# Reviewing a minibinder against mycothiol acetyltransferase

The modelled site on this actinomycete mycothiol acetyltransferase posed a mixed chemical problem: aliphatic and aromatic side chains to cover, strand backbone to hydrogen-bond, and scattered charges to accommodate. The starting design, a 71-residue minibinder, met it with an N-terminal loop and two helices. All structures and binding outcomes here were computed, and none was measured.

Target sequence: MVKEDRRRQVVIRRADHPGDLGWVVMAHGELYARQFGFTSDFEAIVAKIVADYAAKGSSATEAAWIAEADGERAGCVFLVAADQPGVAKLRVLLVTPAARGLGLGTRLVERSLAFAREAGYRRVTLWTTDQQVSARRIYEHFGFTLTDEAPHHGFGQDLVSETWDLDLGDIAG

Starting binder: DDAFIINIFDDERDFILFLQAMRLARQARRAAAKNGSTPRGRREYRKLLEKIRAALEFLRSRRDRRAAASE

Modelled complex:
Amino acid sequence: MVKEDRRRQVVIRRADHPGDLGWVVMAHGELYARQFGFTSDFEAIVAKIVADYAAKGSSATEAAWIAEADGERAGCVFLVAADQPGVAKLRVLLVTPAARGLGLGTRLVERSLAFAREAGYRRVTLWTTDQQVSARRIYEHFGFTLTDEAPHHGFGQDLVSETWDLDLGDIAG
Amino acid sequence: DDAFIINIFDDERDFILFLQAMRLARQARRAAAKNGSTPRGRREYRKLLEKIRAALEFLRSRRDRRAAASE
Repeated sequence: MVKEDRRRQVVIRRADHPGDLGWVVMAHGELYARQFGFTSDFEAIVAKIVADYAAKGSSATEAAWIAEADGERAGCVFLVAADQPGVAKLRVLLVTPAARGLGLGTRLVERSLAFAREAGYRRVTLWTTDQQVSARRIYEHFGFTLTDEAPHHGFGQDLVSETWDLDLGDIAG
Repeated sequence: DDAFIINIFDDERDFILFLQAMRLARQARRAAAKNGSTPRGRREYRKLLEKIRAALEFLRSRRDRRAAASE
């Protein structure tokens, strides 16, 4: 009889420990370098974005989370105020390749939406592209719907940007 | 794991530039895998890298101007 159990411990927590925001920058820099060949110029952009978030700090209306797997940082998500009153934006969702298959993306989004409801937002929005099939499954699971798309041409490329929205006042079916 | 939301930006133009850079990067990866050992393939790859750098430099410049304007 084999009793092998290879479960990993998963924790979703606020990104409020020293090193958490630095990890977000590093994870983006490393992942995009490995997968897309981006250089430190991209990492510098992310560093400025994260620094701007840090200057405001977390609040009753804006927060970030870290996912840990076996005590190691493995994912993140931010939920921040959008320009429209009562609307939040889900941003900076990342799960490292080493932590795939653990449902971290779903758990991070679930936690951020719970925060958005507690904070009193009436709607959560996000931007993505038609090429993000796996992320689309997560959004659809939570009831997000496609509300806008636009074609773009530049650098010899055609792409479609997408806006997805979730109304937080809706009754779950 | 494909649980990446690529929206790290709070400005739509910056987001579009980022998407363009990612699309070019996918093309470059495919070109390298298919024809990376030939001179023509290496030249195409370098051209794609130049476009990626141009898009990211444009994005960085926009971010810098927005930061300066808010100071």

Each mutant was made from, and compared with, the current lead, initially the starting design. Edited positions belong to the binder, and the residues they touched belong to the target.

## 1. E12D + F15Y + R60E

In the binder's first helix, E12 lay against target W127 and F15 against W127 and T128, while R60 in the second helix grazed I45. The predicted takeaway was that binding deteriorated sharply. The mutant had no reliable pose, so the effects of shortening an acid, adding a hydroxyl and reversing a charge could not be separated.

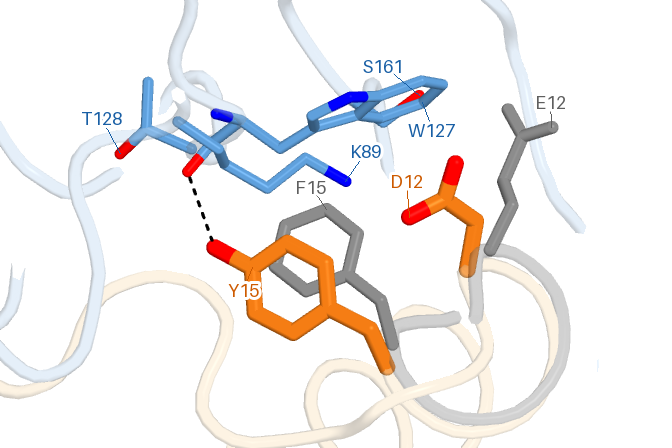
F15Y and E12D near target K89, W127, T128 and S161, with old side chains gray, new ones orange and target residues blue. These views use one predicted model apiece and draw its polar contacts as dashes; some don't hold up in repeat predictions, and the text doesn't count them.

## 2. F4Q + K51L + L56V

Loop residue F4 rested on target L31, L94 and V95; in the second helix, K51 brushed F155 and L56 met F38. Of the two designs, the current lead was the better predicted binder by far. No dependable complex emerged, perhaps because glutamine brought a polar group to a greasy patch and valine shortened the reach toward F38.

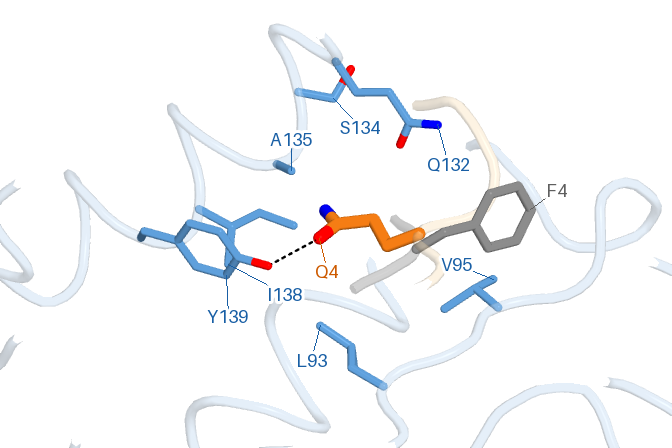
F4Q with target L93, V95, Q132 and I138.

## 3. D1Y + F9K + R29M

In the loop, D1 touched target R100 and F9 covered I45 and I49, while first-helix R29 hydrogen-bonded to the backbone of R34 and Q35. Computationally, these edits weakened binding greatly. The mutant's placement was uncertain. Lysine against two isoleucines was a plausible liability, though methionine also lacked arginine's hydrogen-bond donors.

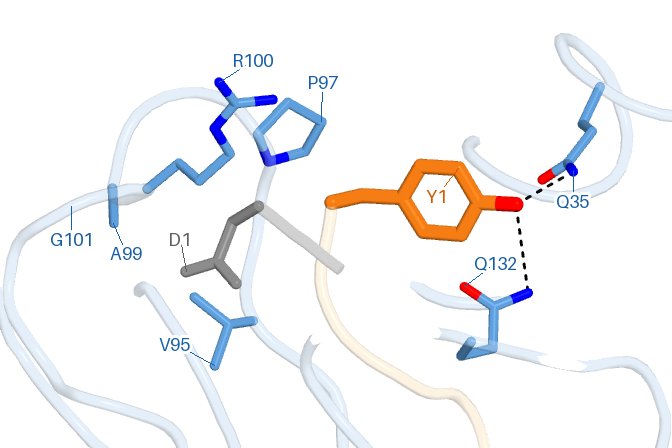
D1Y with target Q35, V95 and R100.

## 4. A55Y + L59Q

Both positions lay in the second helix, A55 against target F155 and L59 against I45. The mutant's predicted affinity was much lower than the current lead's. Without a trustworthy pose, crowding by tyrosine and a poor polar match for I45 both remained possible causes.

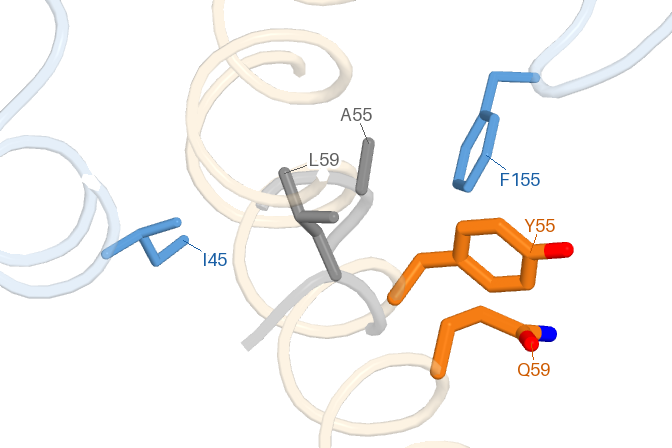
L59Q and A55Y, laid onto the earlier design's pose, with target I45 and F155.

## 5. N7Y + L24K

Loop residue N7 paired its backbone with target V92 and touched W127; first-helix L24 contacted F155 and Q157. The modelled verdict was a steep decline in binding, with no convincing pose. A bulky ring may have disturbed the backbone pairing, or lysine may have suited F155 less well than leucine.

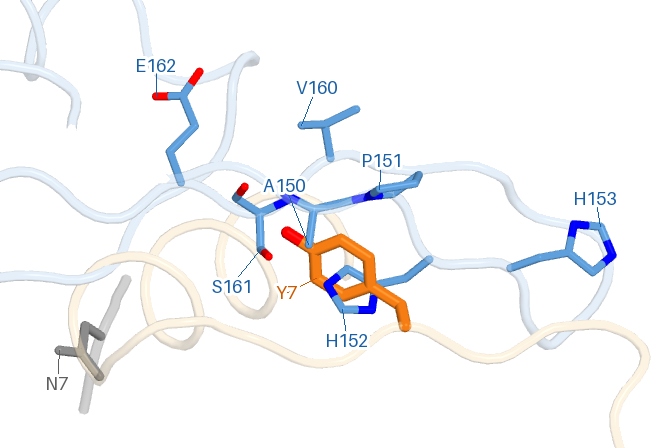
N7Y, laid onto the earlier design's pose, with target H152, S161 and E162.

## 6. D1N + A3T + L59E

In the loop, D1 met target R100 and A3 skimmed L93, V95 and I138; second-helix L59 sat on I45. The current lead was expected to be much the better binder. This mutant also lacked a settled pose. A second polar replacement of L59 had accompanied a large loss, suggesting a need for hydrocarbon there, although neither was tested alone.

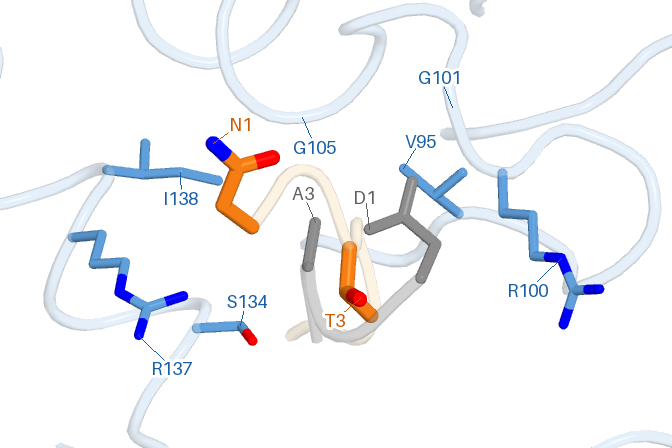
A3T and D1N, laid onto the earlier design's pose, with target V95, R100 and I138.

## 7. D1E + I8H + Q20S

D1 bordered target R100, while I8, further along the loop, nestled among F42, I49 and V92 and hydrogen-bonded to R91 through its backbone. First-helix Q20 touched G154, F155 and L159. The edits were predicted to weaken binding severely. No credible pose resulted; histidine may have been too polar for that largely hydrophobic pocket.

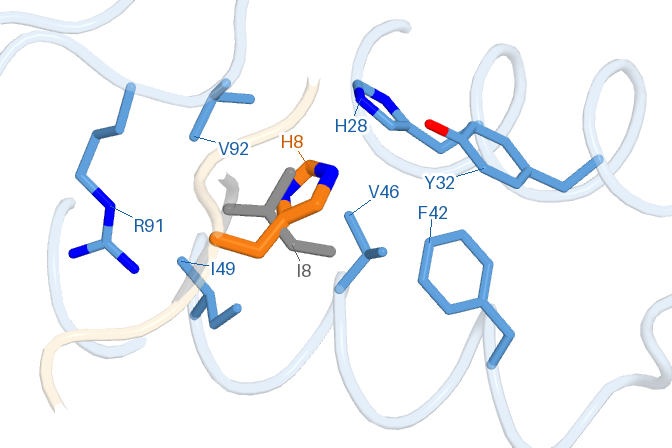
I8H with target H28, F42, I49 and V92.

## 8. I5F + D11N + R29Q

Loop residue I5 contacted target L90, L93 and Y139 and paired its backbone with L93. D11 grazed W127, and R29 bonded to the backbone of R34 and Q35. Computed affinity fell far below the current lead's. The mutant could not be placed with confidence, leaving no contacts to explain why.

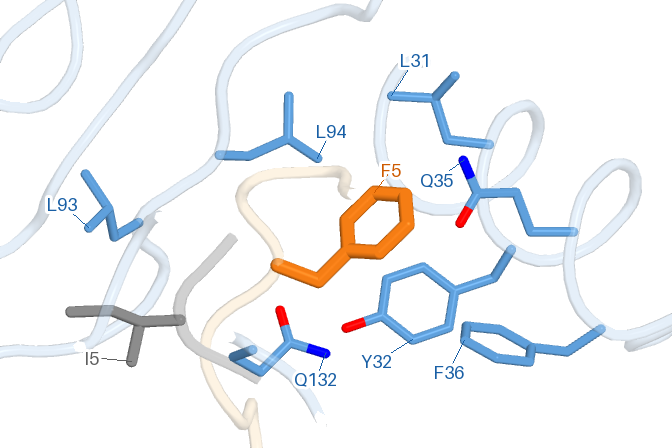
I5F with target Y32, L93, L94 and Q132.

## 9. A3G + K51Q

Both old residues were peripheral: loop A3 skimmed target L93, V95 and I138, and second-helix K51 brushed F155. This time the prediction was that binding improved, and the mutant became the current lead. G3 lightly touched R100, and Q51 still only brushed F155. Glycine may have freed the loop to settle differently, but these faint contacts did not explain the gain.

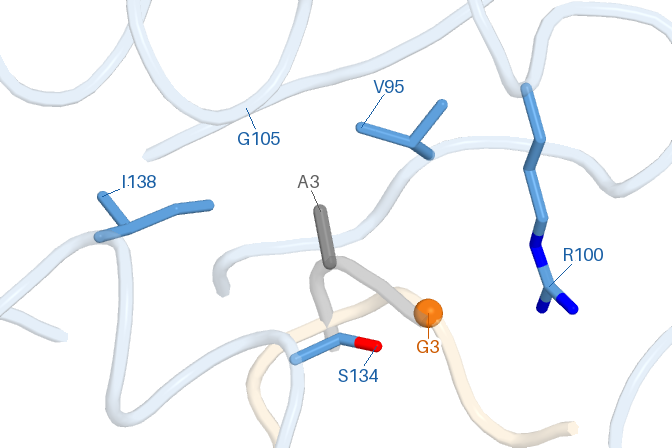
A3G with target V95, R100 and I138.

## 10. I5Y + E12K + L56F

In the current lead, loop I5 only grazed target L93, L94 and Q132. Helical E12 lay on W127, and L56 on F38 and F42. Of the two, the mutant was the better predicted binder, and all three edits were carried forward.

Y5 lightly touched Y32, L93 and Q132, while K12 and F56 kept their predecessors' partners. Lysine can interact favorably with a tryptophan ring, and phenylalanine may have filled the aromatic patch more fully. Binder E57 also ceased to crowd the like-charged target D41, although binder I8 lost I49 and M22 lost Y32. No single edit could be credited.

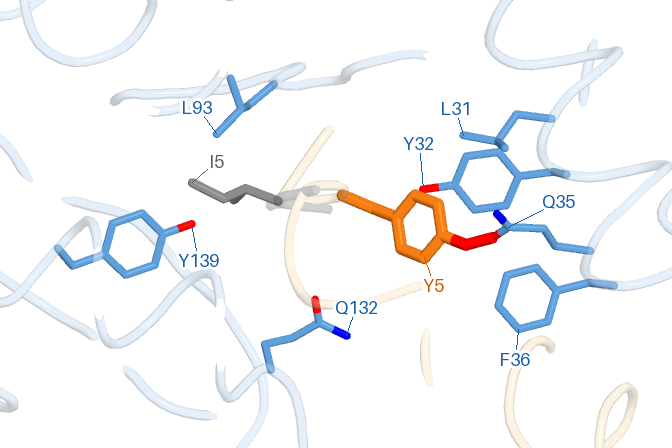
I5Y with target Y32, L93, Q132 and Y139.

## 11. F4V + I8L + R63L

Loop F4 now only skimmed target L93, L94, V95 and Q132. I8 met H28 and F42 and bonded to R91 through its backbone, and second-helix R63 touched I49. The edits were predicted to strengthen binding, making this mutant the current lead.

V4 settled against L31, Y32, Q35 and F36; L8 added V92 to the existing contacts; and L63 spanned I45, K48 and I49. Binder D2 gained a salt bridge to R100 and a backbone hydrogen bond to Q35, while a few first-helix contacts lapsed. Better-fitting aliphatic side chains probably helped, consistent with the earlier losses when positions 4 and 8 turned polar.

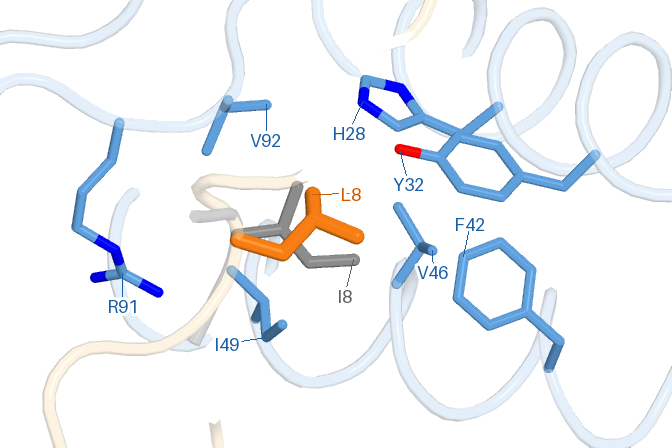
I8L with target H28, F42, R91 and V92.

## 12. R23S + A55I + A67S

First-helix R23 lay on target L159, whereas A55 and A67 in the second helix had no lasting contacts. Predicted affinity was about the same, so the current lead stayed. S23 only brushed F155 and L159, I55 found no steady partner, and S67 hydrogen-bonded to K48 and D52. New polar contacts, including binder D10's salt bridge to K89, may have been offset by losing those of binder D2 to R100 and G3 to V95.

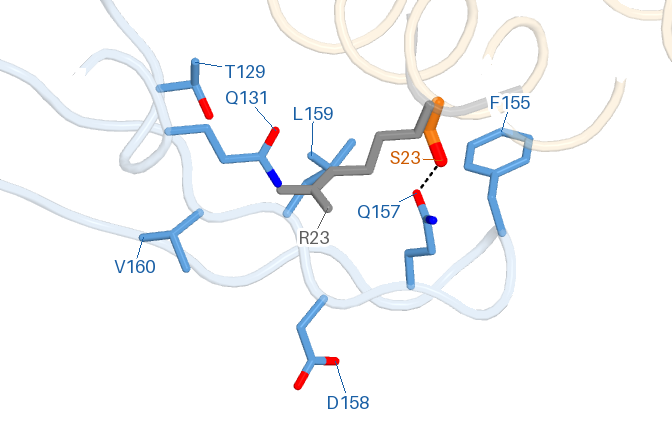
R23S with target F155, Q157 and L159.

## 13. L19W + I52V

First-helix L19 fitted against target T129, L159 and S161, and second-helix I52 against F38. The computed result was a large deterioration in binding. W19 kept T129 but exchanged its other partners for Q132, and the shorter V52 lost F38. The binder's loop also lost hydrogen bonds to Q35 and V95, suggesting that the disturbance spread.

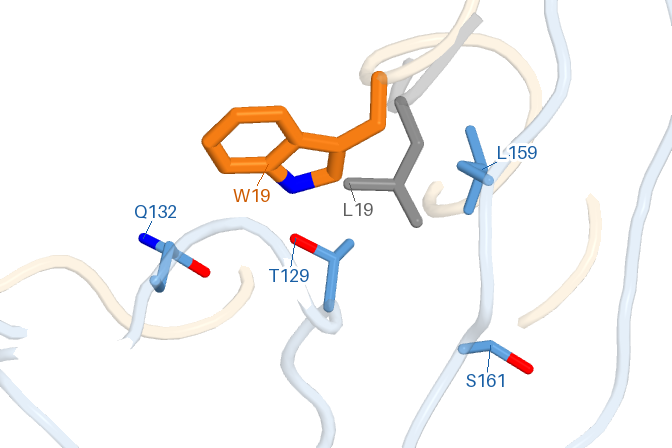
L19W with target T129, Q132, L159 and S161.

## 14. D1Q + D2S + L19W

Loop D1 grazed target Q35 and Q132, D2 held R100 and Q35, and L19 sat on T129, L159 and S161. The current lead was by far the better predicted binder. Q1 hydrogen-bonded to R100, but S2 could not form the salt bridge. W19 touched T129, Q132 and L159 without S161, and binder V4 lost Q35 and F36. Both the missing charge and the larger ring could have contributed.

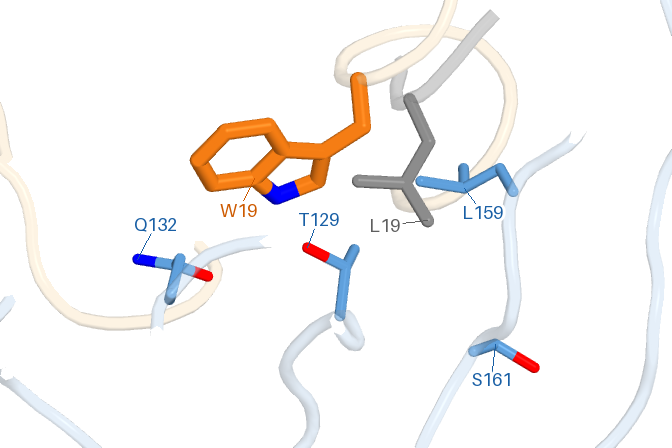
L19W beside target T129, Q132, L159 and S161.

## 15. D2S + L19W + R23S

Again D2 held target R100 and Q35, and L19 met T129, L159 and S161; R23 lay on L159. Binding was predicted to weaken greatly, and the current lead stood. S2 merely brushed R100, S23 shifted to Q157, and W19 again traded S161 for Q132. Binder G3 and V4 also lost contacts. R23S had been tolerated in mutant 12, whereas every L19W mutant fared badly, pointing to tryptophan's bulk without isolating it.

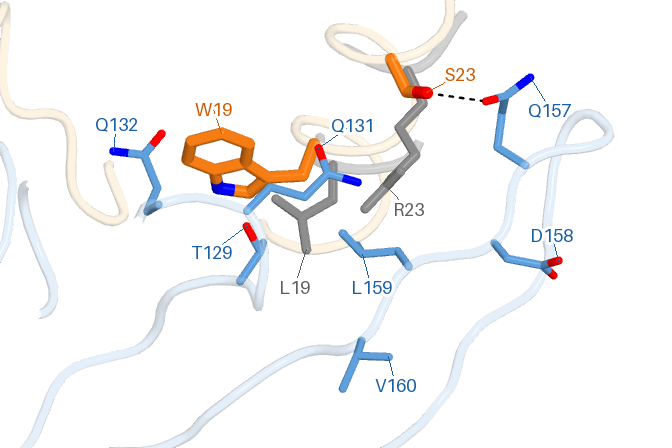
L19W and R23S with target T129, Q132, Q157 and L159.

## What this target wants

The best design was mutant 11, carrying A3G + F4V + I5Y + I8L + E12K + K51Q + L56F + R63L. Its modelled interface was confident, and its predicted binding far exceeded the starting design's.

Final binder: DDGVYINLFDDKRDFILFLQAMRLARQARRAAAKNGSTPRGRREYRKLLEQIRAAFEFLRSRLDRRAAASE

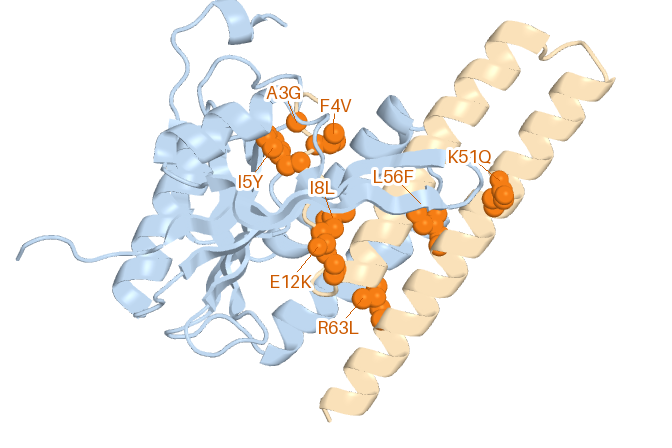
The final complex, with the target pale blue, the binder pale orange and side chains that differ from the start as orange spheres.

The predictions favored a loop anchored by backbone hydrogen bonds, from binder G3 to target V95, N7 to V92 and L8 to R91. Its hydrophobic side chains supplied the packing: a compact V4 against target L31, Y32 and F36, Y5 against L93, L94 and I138, L8 against F42 and V92, and F9 against I45 and I49.

On the helices, they favored aromatics at binder 15, facing target W127, and at 18 and 56, facing F38 and F42. Leucine suited position 19, beside T129 and L159, and positions 59 and 63, along I45. Complementary charges completed the interface, pairing binder D2, D10, K12 and D64 with target R100, R91, D148 and K48, respectively.

The predictions argued against tryptophan at binder 19, polar or charged replacements at 4, 8, 9 and 59, and removing the acid at 2. Because edits always came in groups, each of these preferences remained an inference.